Editing a nanobody against a Thermanaerovibrio Se/S carrier-like protein

The target was a putative Se/S carrier protein-like domain-containing protein from Thermanaerovibrio.

Target sequence: MAGWVYCLFESASEGMMLHRRLREVGLEHHICPSPRHLTESCGIALKMSGELVERALEAASELKLRVRVVESN

Starting nanobody, numbered sequentially: EVQLQASGGGFVQPGGSLRLSCAASGSSERDVVMGWFRQAPGKEREFVSAILALGGGRSYYADSVKGRFTISRDNSKNTVYLQMNSLRAEDTATYYCAPTLVGLLRPGFRYWGQGTQVTVSS

Folding the sequences together gives this model.
């Protein structure tokens, strides 16, 4: 069904805002380095199962965060 | 380096229909959110529609096109479509596809590609 995805941000502070919200709601994810060839994003990403993407994007929308999502694998 | 090519524009009468296509090539990673944007002469680019390619496949629409436009994706062809029905003169614009930032529903990063012209006139 789904592999891993990265949520990418323009700034580290936006990434940490989403991270905190996802921790609060118990949505499993990992902080990791951004993929190297995606140089326009900041150096951190949130990695999660593709099955969780819609829930993560709902949280990002509530926080009005600018998030780009790319598939890995 | 991703190349996004929008196509399918043309001249159509009010009330008519067009289907736009957006094909992606040259990327080792795939954007999960792809969107359509448009720009009429003298105006800023505006959001039209976006689609999430994973999970439940949620779609988003600007209020001005809701009910008239339908976005879809064919994963086997890595292509996104915009079906435009009940076209109006105010839909006249150059249409672009791009990876989309969720939250602000605006194109992410600097990649726009060429657009496709849609002209709706009597």
């Amino acid at each position: 069904m789904a592999g891993w995805v990265y949520c990418l941000f323009e700034s580290a502070s936006e990434g940490m805002m989403l991270h905190r919200r996802l921790r609060e709601v118990g949505l499993e994810h990992h902080i990791c380095p951004s993929p190297r060839h995606l140089t326009e994003s900041c150096g951190i990403a949130l990695k999660m199962s593709g099955e969780l993407v819609e829930r993560a994007l709902e949280a990002a929308s509530e926080l009005k965060l600018r998030v780009r999502v790319v598939e890995s694998n | 380096e991703v190349q996004l090519q929008a196509s399918g524009g043309g001249f159509v009468q009010p009330g008519g229909s067009l289907r736009l296509s957006c094909a992606a090539s040259g990327s080792s990673e795939r954007d999960v959110v792809m969107g359509w944007f448009r720009q009429a002469p003298g105006k800023e680019r505006e959001f039209v529609s976006a689609i999430l390619a994973l999970g439940g496949g949620r779609s988003y629409y600007a209020d001005s096109v809701k009910g008239r436009f339908t976005i879809s994706r064919d994963n086997s062809k890595n292509t996104v479509y915009l079906q435009m029905n009940s076209l109006r003169a105010e839909d006249t614009a150059t249409y672009y596809c791009a990876p989309t930032l969720v939250g602000l529903l605006r194109p992410g990063f600097r990649y726009w590609g060429q657009g496709t012209q849609v002209t709706v006139s009597s």

All structures and binding effects described here were predicted by computation, not measured.

Mutant 1. The predicted affinity class for Asp31Glu/Phe109Tyr was unaltered, and the starting design remained the incumbent. In CDR1, Glu31 kept the salt bridge to target Arg68, suggesting that either acid could reach it. In CDR3, Tyr109 lay against target Glu40 and Arg68 as phenylalanine had, but lost touch with Ser41.

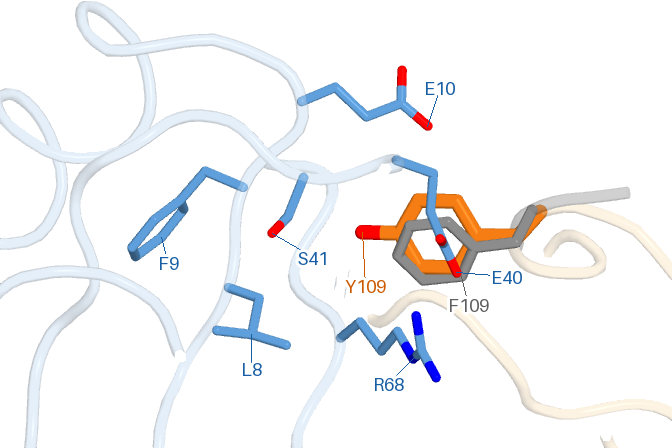
Phe109Tyr near target Glu40, Ser41 and Arg68, with the old side chain gray, the new one orange and target residues blue. These views use one predicted model apiece and draw its polar contacts as dashes; only those that persist from model to model count as bonds in the text.

Mutant 2. Following Ser28Thr, the complex showed essentially unchanged predicted binding, and the edit was not kept. Neither residue at this CDR1 position made a steady contact with the target, so the added methyl group apparently had nothing to act on.

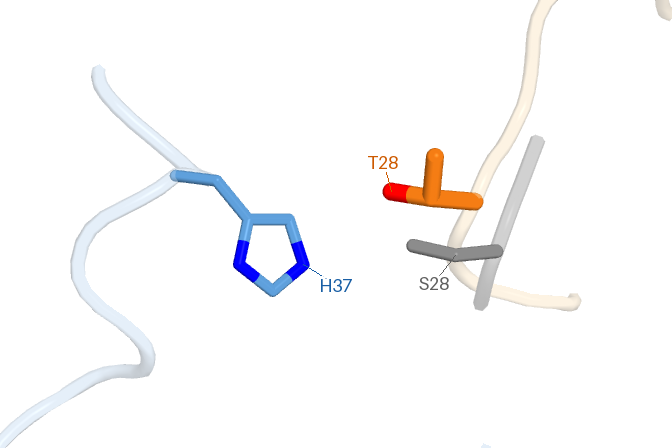
Ser28Thr with target His37.

Mutant 3. Ser28Phe/Arg30Tyr probably left the binder holding the target less tightly, according to the prediction, and was discarded. In CDR1, Arg30 had formed both a salt bridge and a main-chain hydrogen bond with target Glu71. Tyrosine cannot supply that charge, a plausible cost, but the mutant could not be placed reliably and neither edit was tested alone.

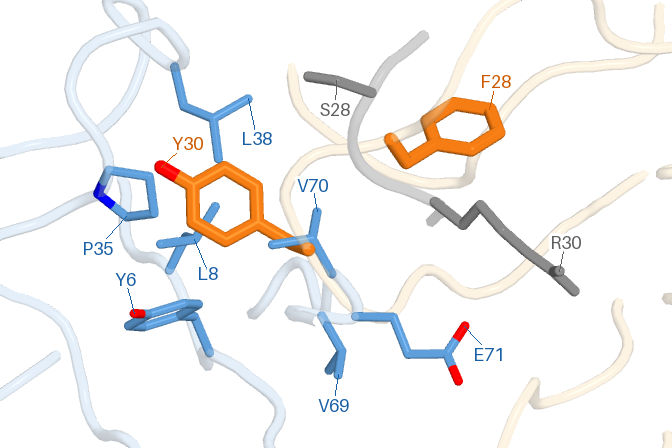
Arg30Tyr and Ser28Phe laid onto the earlier design's pose, near target Pro35, Leu38, Val70 and Glu71.

Mutant 4. Owing to Arg30Gly/Leu54Trp, the modelled complex weakened, and the incumbent stood. Arg30 and the CDR2 residue Leu54 had both contacted target Glu71. Glycine removed the charge and allowed more backbone freedom, while tryptophan demanded more room. Either could have mattered, and the binding geometry was again too uncertain to tell.

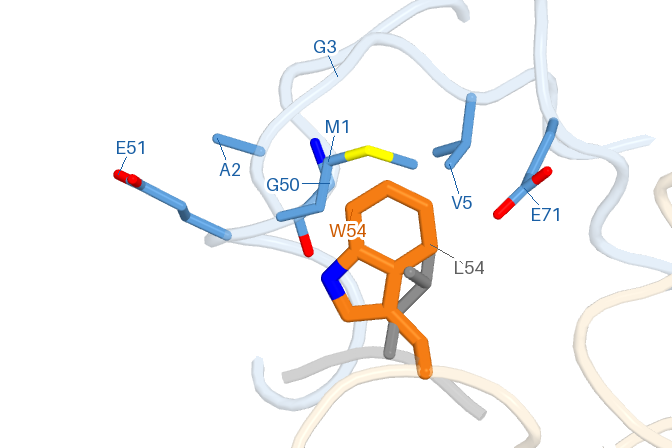
Leu54Trp near target Val5, Gly50 and Glu71.

Mutant 5. The predicted affinity class for Glu29Tyr/Leu104Thr was improved, and this mutant became the incumbent. In CDR1, Glu29 had hydrogen-bonded to target His37; Tyr29 instead rested against Tyr6, Pro35, Val70, Glu71 and Ser72, a partly nonpolar surface suited to a ring. Binder Ser27 and Ser28 gained backbone hydrogen bonds to target Asn73, and binder Leu101 reached Val67. In CDR3, Thr104 touched target Arg66 just as leucine had. The contacts pointed toward the tyrosine, although the two edits were not separated.

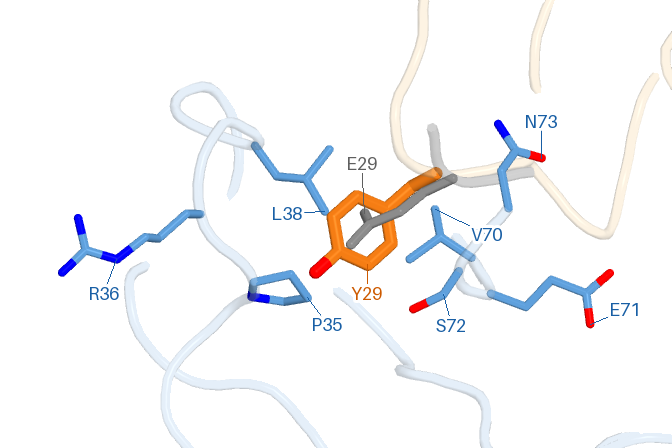
Glu29Tyr among target Pro35, Val70, Glu71, Ser72 and Asn73.

Mutant 6. Following Leu52Val, the complex showed improved predicted binding, and the edit was carried into a new incumbent. In CDR2, leucine had leaned on Glu54 of the target helix, whereas valine met Leu57. The shorter, branched side chain plausibly fitted better, with a hydrophobic partner in place of a charged one.

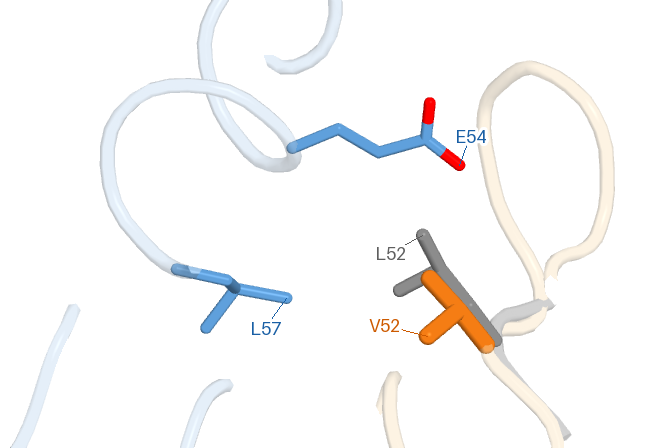
Leu52Val beside target Glu54 and Leu57.

Mutant 7. Arg58Pro was expected to leave the binder gripping the target less tightly, and was rejected. Arg58 in CDR2 had only grazed target Glu54. Proline packed against it, but the backbone hydrogen bond from binder Gly56 to Glu54 disappeared. Proline restricts the main chain and lacks an amide hydrogen, so it may have disturbed the loop's hold on this carboxylate.

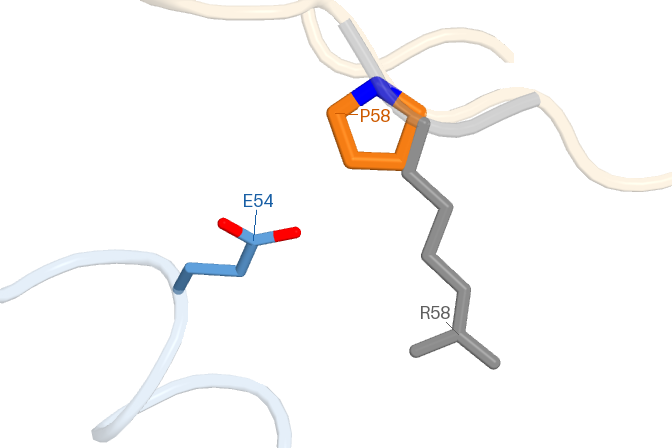
Arg58Pro beside target Glu54.

Mutant 8. With Tyr29Ser/Val102Ile, the modelled complex weakened, and both edits were dropped. Ser29 hydrogen-bonded to target His37 but gave up the ring's packing around Pro35, Leu38 and Val70. Binder Ser28 lost its bond to Asn73, and binder Arg30 and Val32 no longer packed against Glu71. In CDR3, Ile102 preserved valine's contact with target Leu57 and its main-chain bond to Val67, making the missing ring the likelier cause.

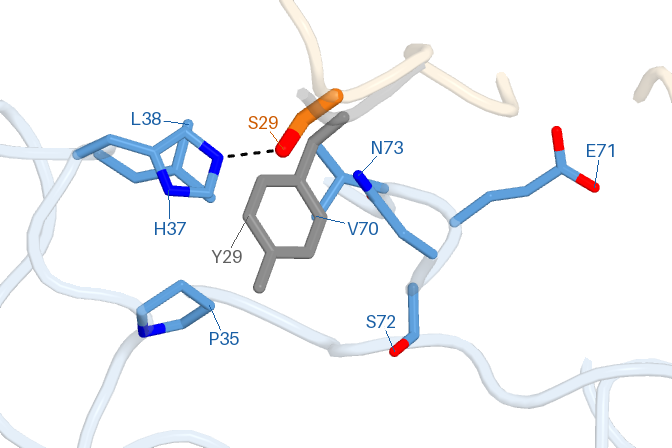
Tyr29Ser near target Pro35, His37, Leu38 and Val70.

Mutant 9. The predicted affinity class for Gly56Arg was unaltered, so the incumbent was retained. This CDR2 position hydrogen-bonded to target Glu54 through its backbone, which arginine did equally well. The new positive charge formed no salt bridge, so the side chain seemed to contribute little.

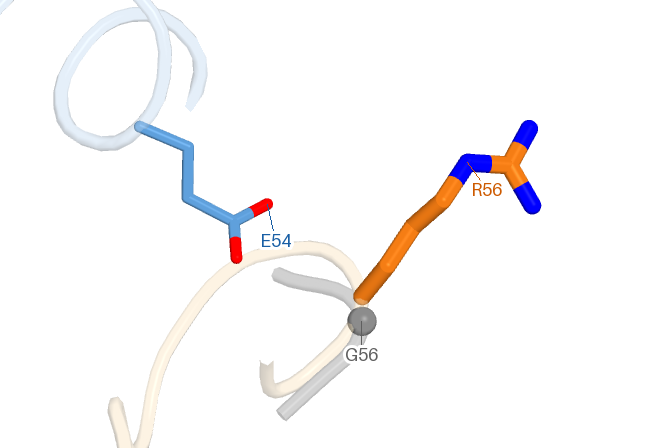
Gly56Arg beside target Glu54.

Mutant 10. Following Ser28Gly/Leu101Phe, the complex showed impaired predicted binding, and the pair was set aside. Gly28 kept the main-chain bond to target Asn73. In CDR3, Phe101 retained leucine's contacts with target Arg66, Val67 and Arg68 and added Glu10. The contacts did not explain the loss; a looser CDR1 or an awkward ring among charged residues were both possible.

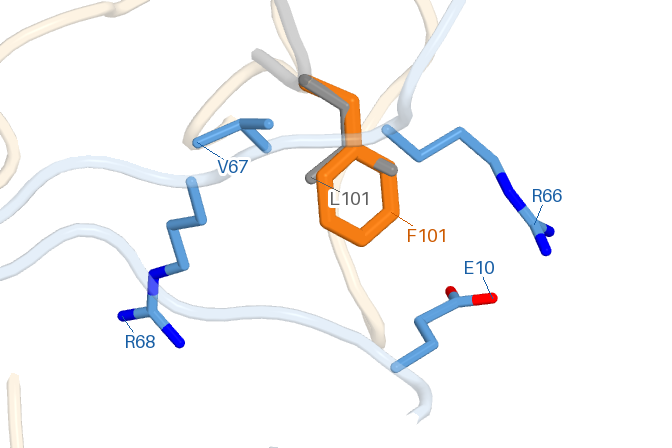
Leu101Phe among target Glu10, Arg66, Val67 and Arg68.

Mutant 11. Gly56Lys/Arg58Thr/Gly108Ala was predicted to leave the binder holding the target far more tightly, and all three edits passed into the new incumbent. Lys56 kept the backbone bond to target Glu54. Thr58 bonded to that glutamate through both backbone and side chain, where arginine had scarcely reached it. A short hydroxyl side chain is well suited to sharing a carboxylate with nearby amides. In CDR3, Ala108 met target Arg68, where glycine had made no lasting contact. Binder Val33 also gained packing against Val69, and binder Val52 against Glu54. Thr58 offered the clearest explanation, but its share was not isolated.

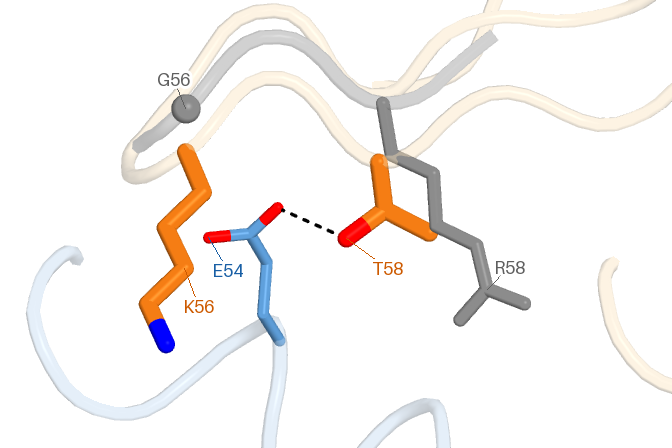
Arg58Thr and Gly56Lys around target Glu54.

Mutant 12. Owing to Tyr29Glu/Val33Ile/Thr58Arg, the modelled complex weakened greatly, and the incumbent stayed. Glu29 returned to target His37, abandoning Val70, and binder Ser28 lost its bond to Asn73. Arg58 kept a backbone bond to target Glu54 but lacked threonine's side-chain bond. In CDR1, Ile33 still touched target Val69 and added Leu57, while binder Arg30 and Val52 lost some packing. The result fitted a role for both Tyr29 and Thr58, without excluding a cost from isoleucine.

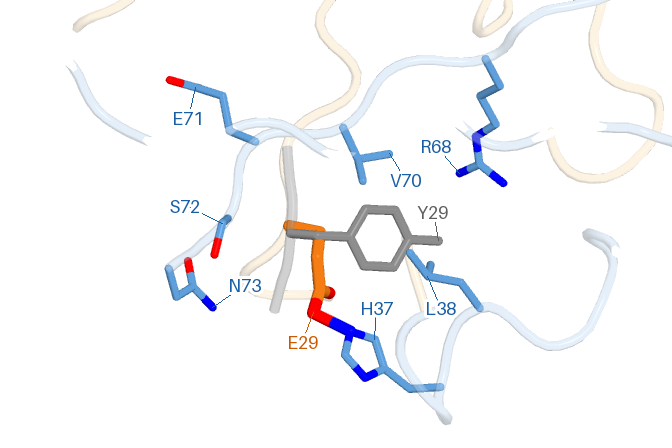
Tyr29Glu near target His37, Val70 and Asn73.

Mutant 13. The predicted affinity class for Gly103Gln was compromised, and the edit was discarded. Glycine in CDR3 had just brushed target Ala60, Ser61, Lys64 and Leu65. Glutamine pressed against Ala60, Ser61 and Leu65 and hydrogen-bonded to the backbone of Val67. However, binder Val102 lost its own main-chain bond to Val67, and binder Val33 lost contact with Val69. The added bulk apparently made its contacts by displacing more useful ones.

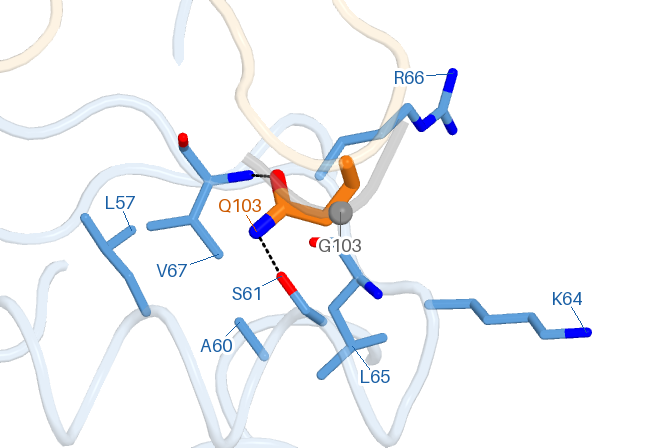
Gly103Gln among target Ala60, Ser61, Leu65 and Val67.

Mutant 14. Following Leu54Ile/Leu101Val/Thr104Asp, the complex showed about the same predicted binding, and none of the edits was kept. Ile54 added target Gly50 to the existing Val53 contact, and Val101 held target Arg66 while exchanging Arg68 for Val67. Asp104 lay against Arg66, like threonine, without forming a salt bridge. Binder Arg106 gained one with target Glu10 but also approached the like charge of Arg66, so gains and losses may have cancelled.

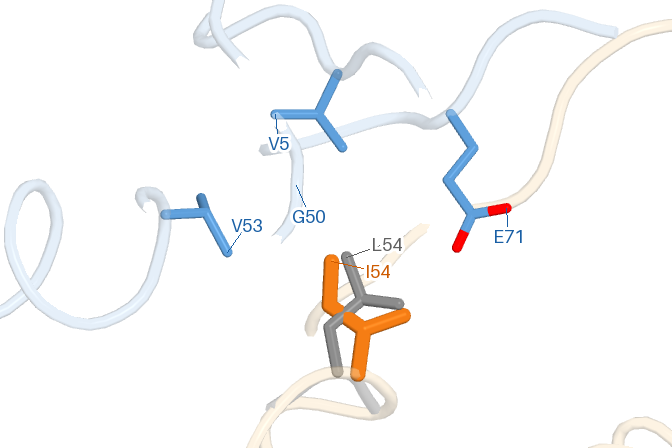
Leu54Ile near target Val5, Gly50, Val53 and Glu71.

Mutant 15. Leu54Met was expected to leave the binder holding the target about as tightly, and the incumbent remained. The flexible methionine reached beyond target Val53 to Val5, Gly50 and Glu71, while binder Ala108 lost contact with Arg68. Wider contact at this position brought no evident net benefit.

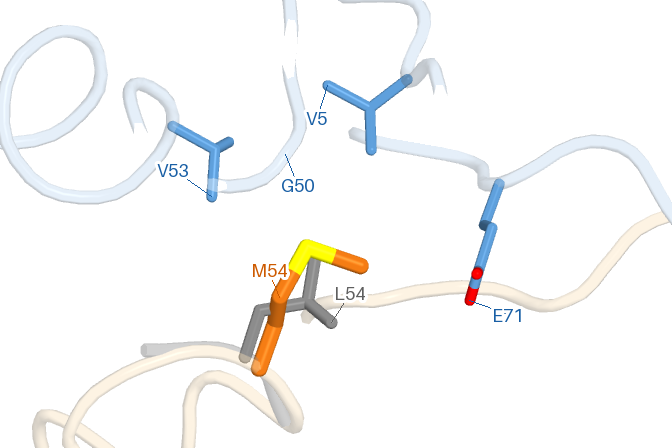
Leu54Met near target Val5, Gly50, Val53 and Glu71.

Mutant 16. With Ser28Gln, the modelled complex stayed much as before, and the edit was not adopted. Glutamine made the same main-chain hydrogen bond to target Asn73 as serine, an interaction that did not call for a longer side chain.

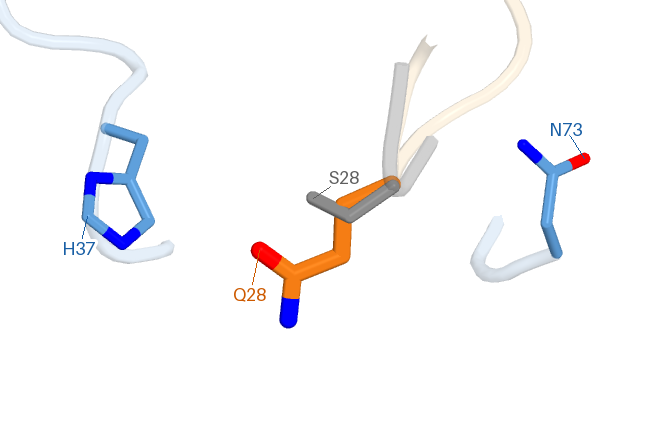
Ser28Gln with target His37 and Asn73.

The best design overall was mutant 11, which carried Glu29Tyr/Leu52Val/Gly56Lys/Arg58Thr/Leu104Thr/Gly108Ala. Its interface was modelled with confidence, and its predicted binding was far better than that of the starting nanobody.

Final sequence: EVQLQASGGGFVQPGGSLRLSCAASGSSYRDVVMGWFRQAPGKEREFVSAIVALGKGTSYYADSVKGRFTISRDNSKNTVYLQMNSLRAEDTATYYCAPTLVGTLRPAFRYWGQGTQVTVSS

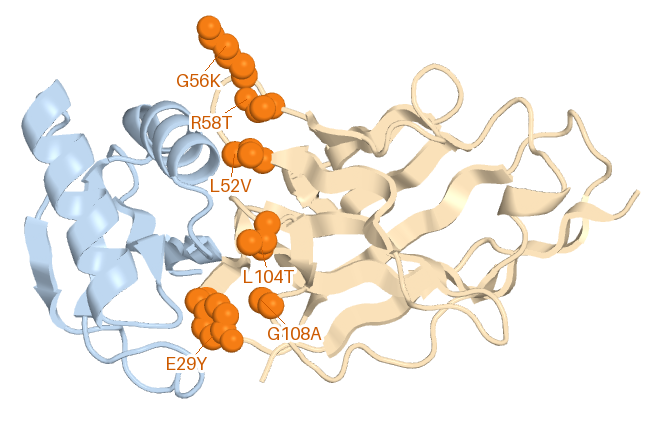
The whole final complex, with the target pale blue, the binder pale orange and side chains differing from the start as orange spheres.

The predictions favored a binder that paired its backbone with the target's last strand and tail: binder Val102 with Val67, Val32 with Val69, Arg30 with Glu71, and Ser28 with Asn73. Complementary charges accompanied this pairing, with binder Arg30 facing Glu71 and an acid at position 31 facing Arg68. Aromatic residues were favored at binder position 29, against target Val70, and retained at 109, against Glu40 and Arg68.

On the target helix, the predictions favored compact hydrophobic residues against Leu57, as with binder Val52 and Val102. Target Glu54 was best met by the backbone of binder residues 56 to 58 together with the hydroxyl of Thr58. There was latitude for polar residues at binder positions 28, 56 and 104 and for medium-sized hydrophobic ones at 54.

The predictions disfavored proline at binder position 58 and glutamine in place of Gly103 and, less certainly because other edits accompanied them, phenylalanine at 101 and the removal of Tyr29 or Arg30. Above all, they argued against extra contacts gained at the expense of backbone hydrogen bonds.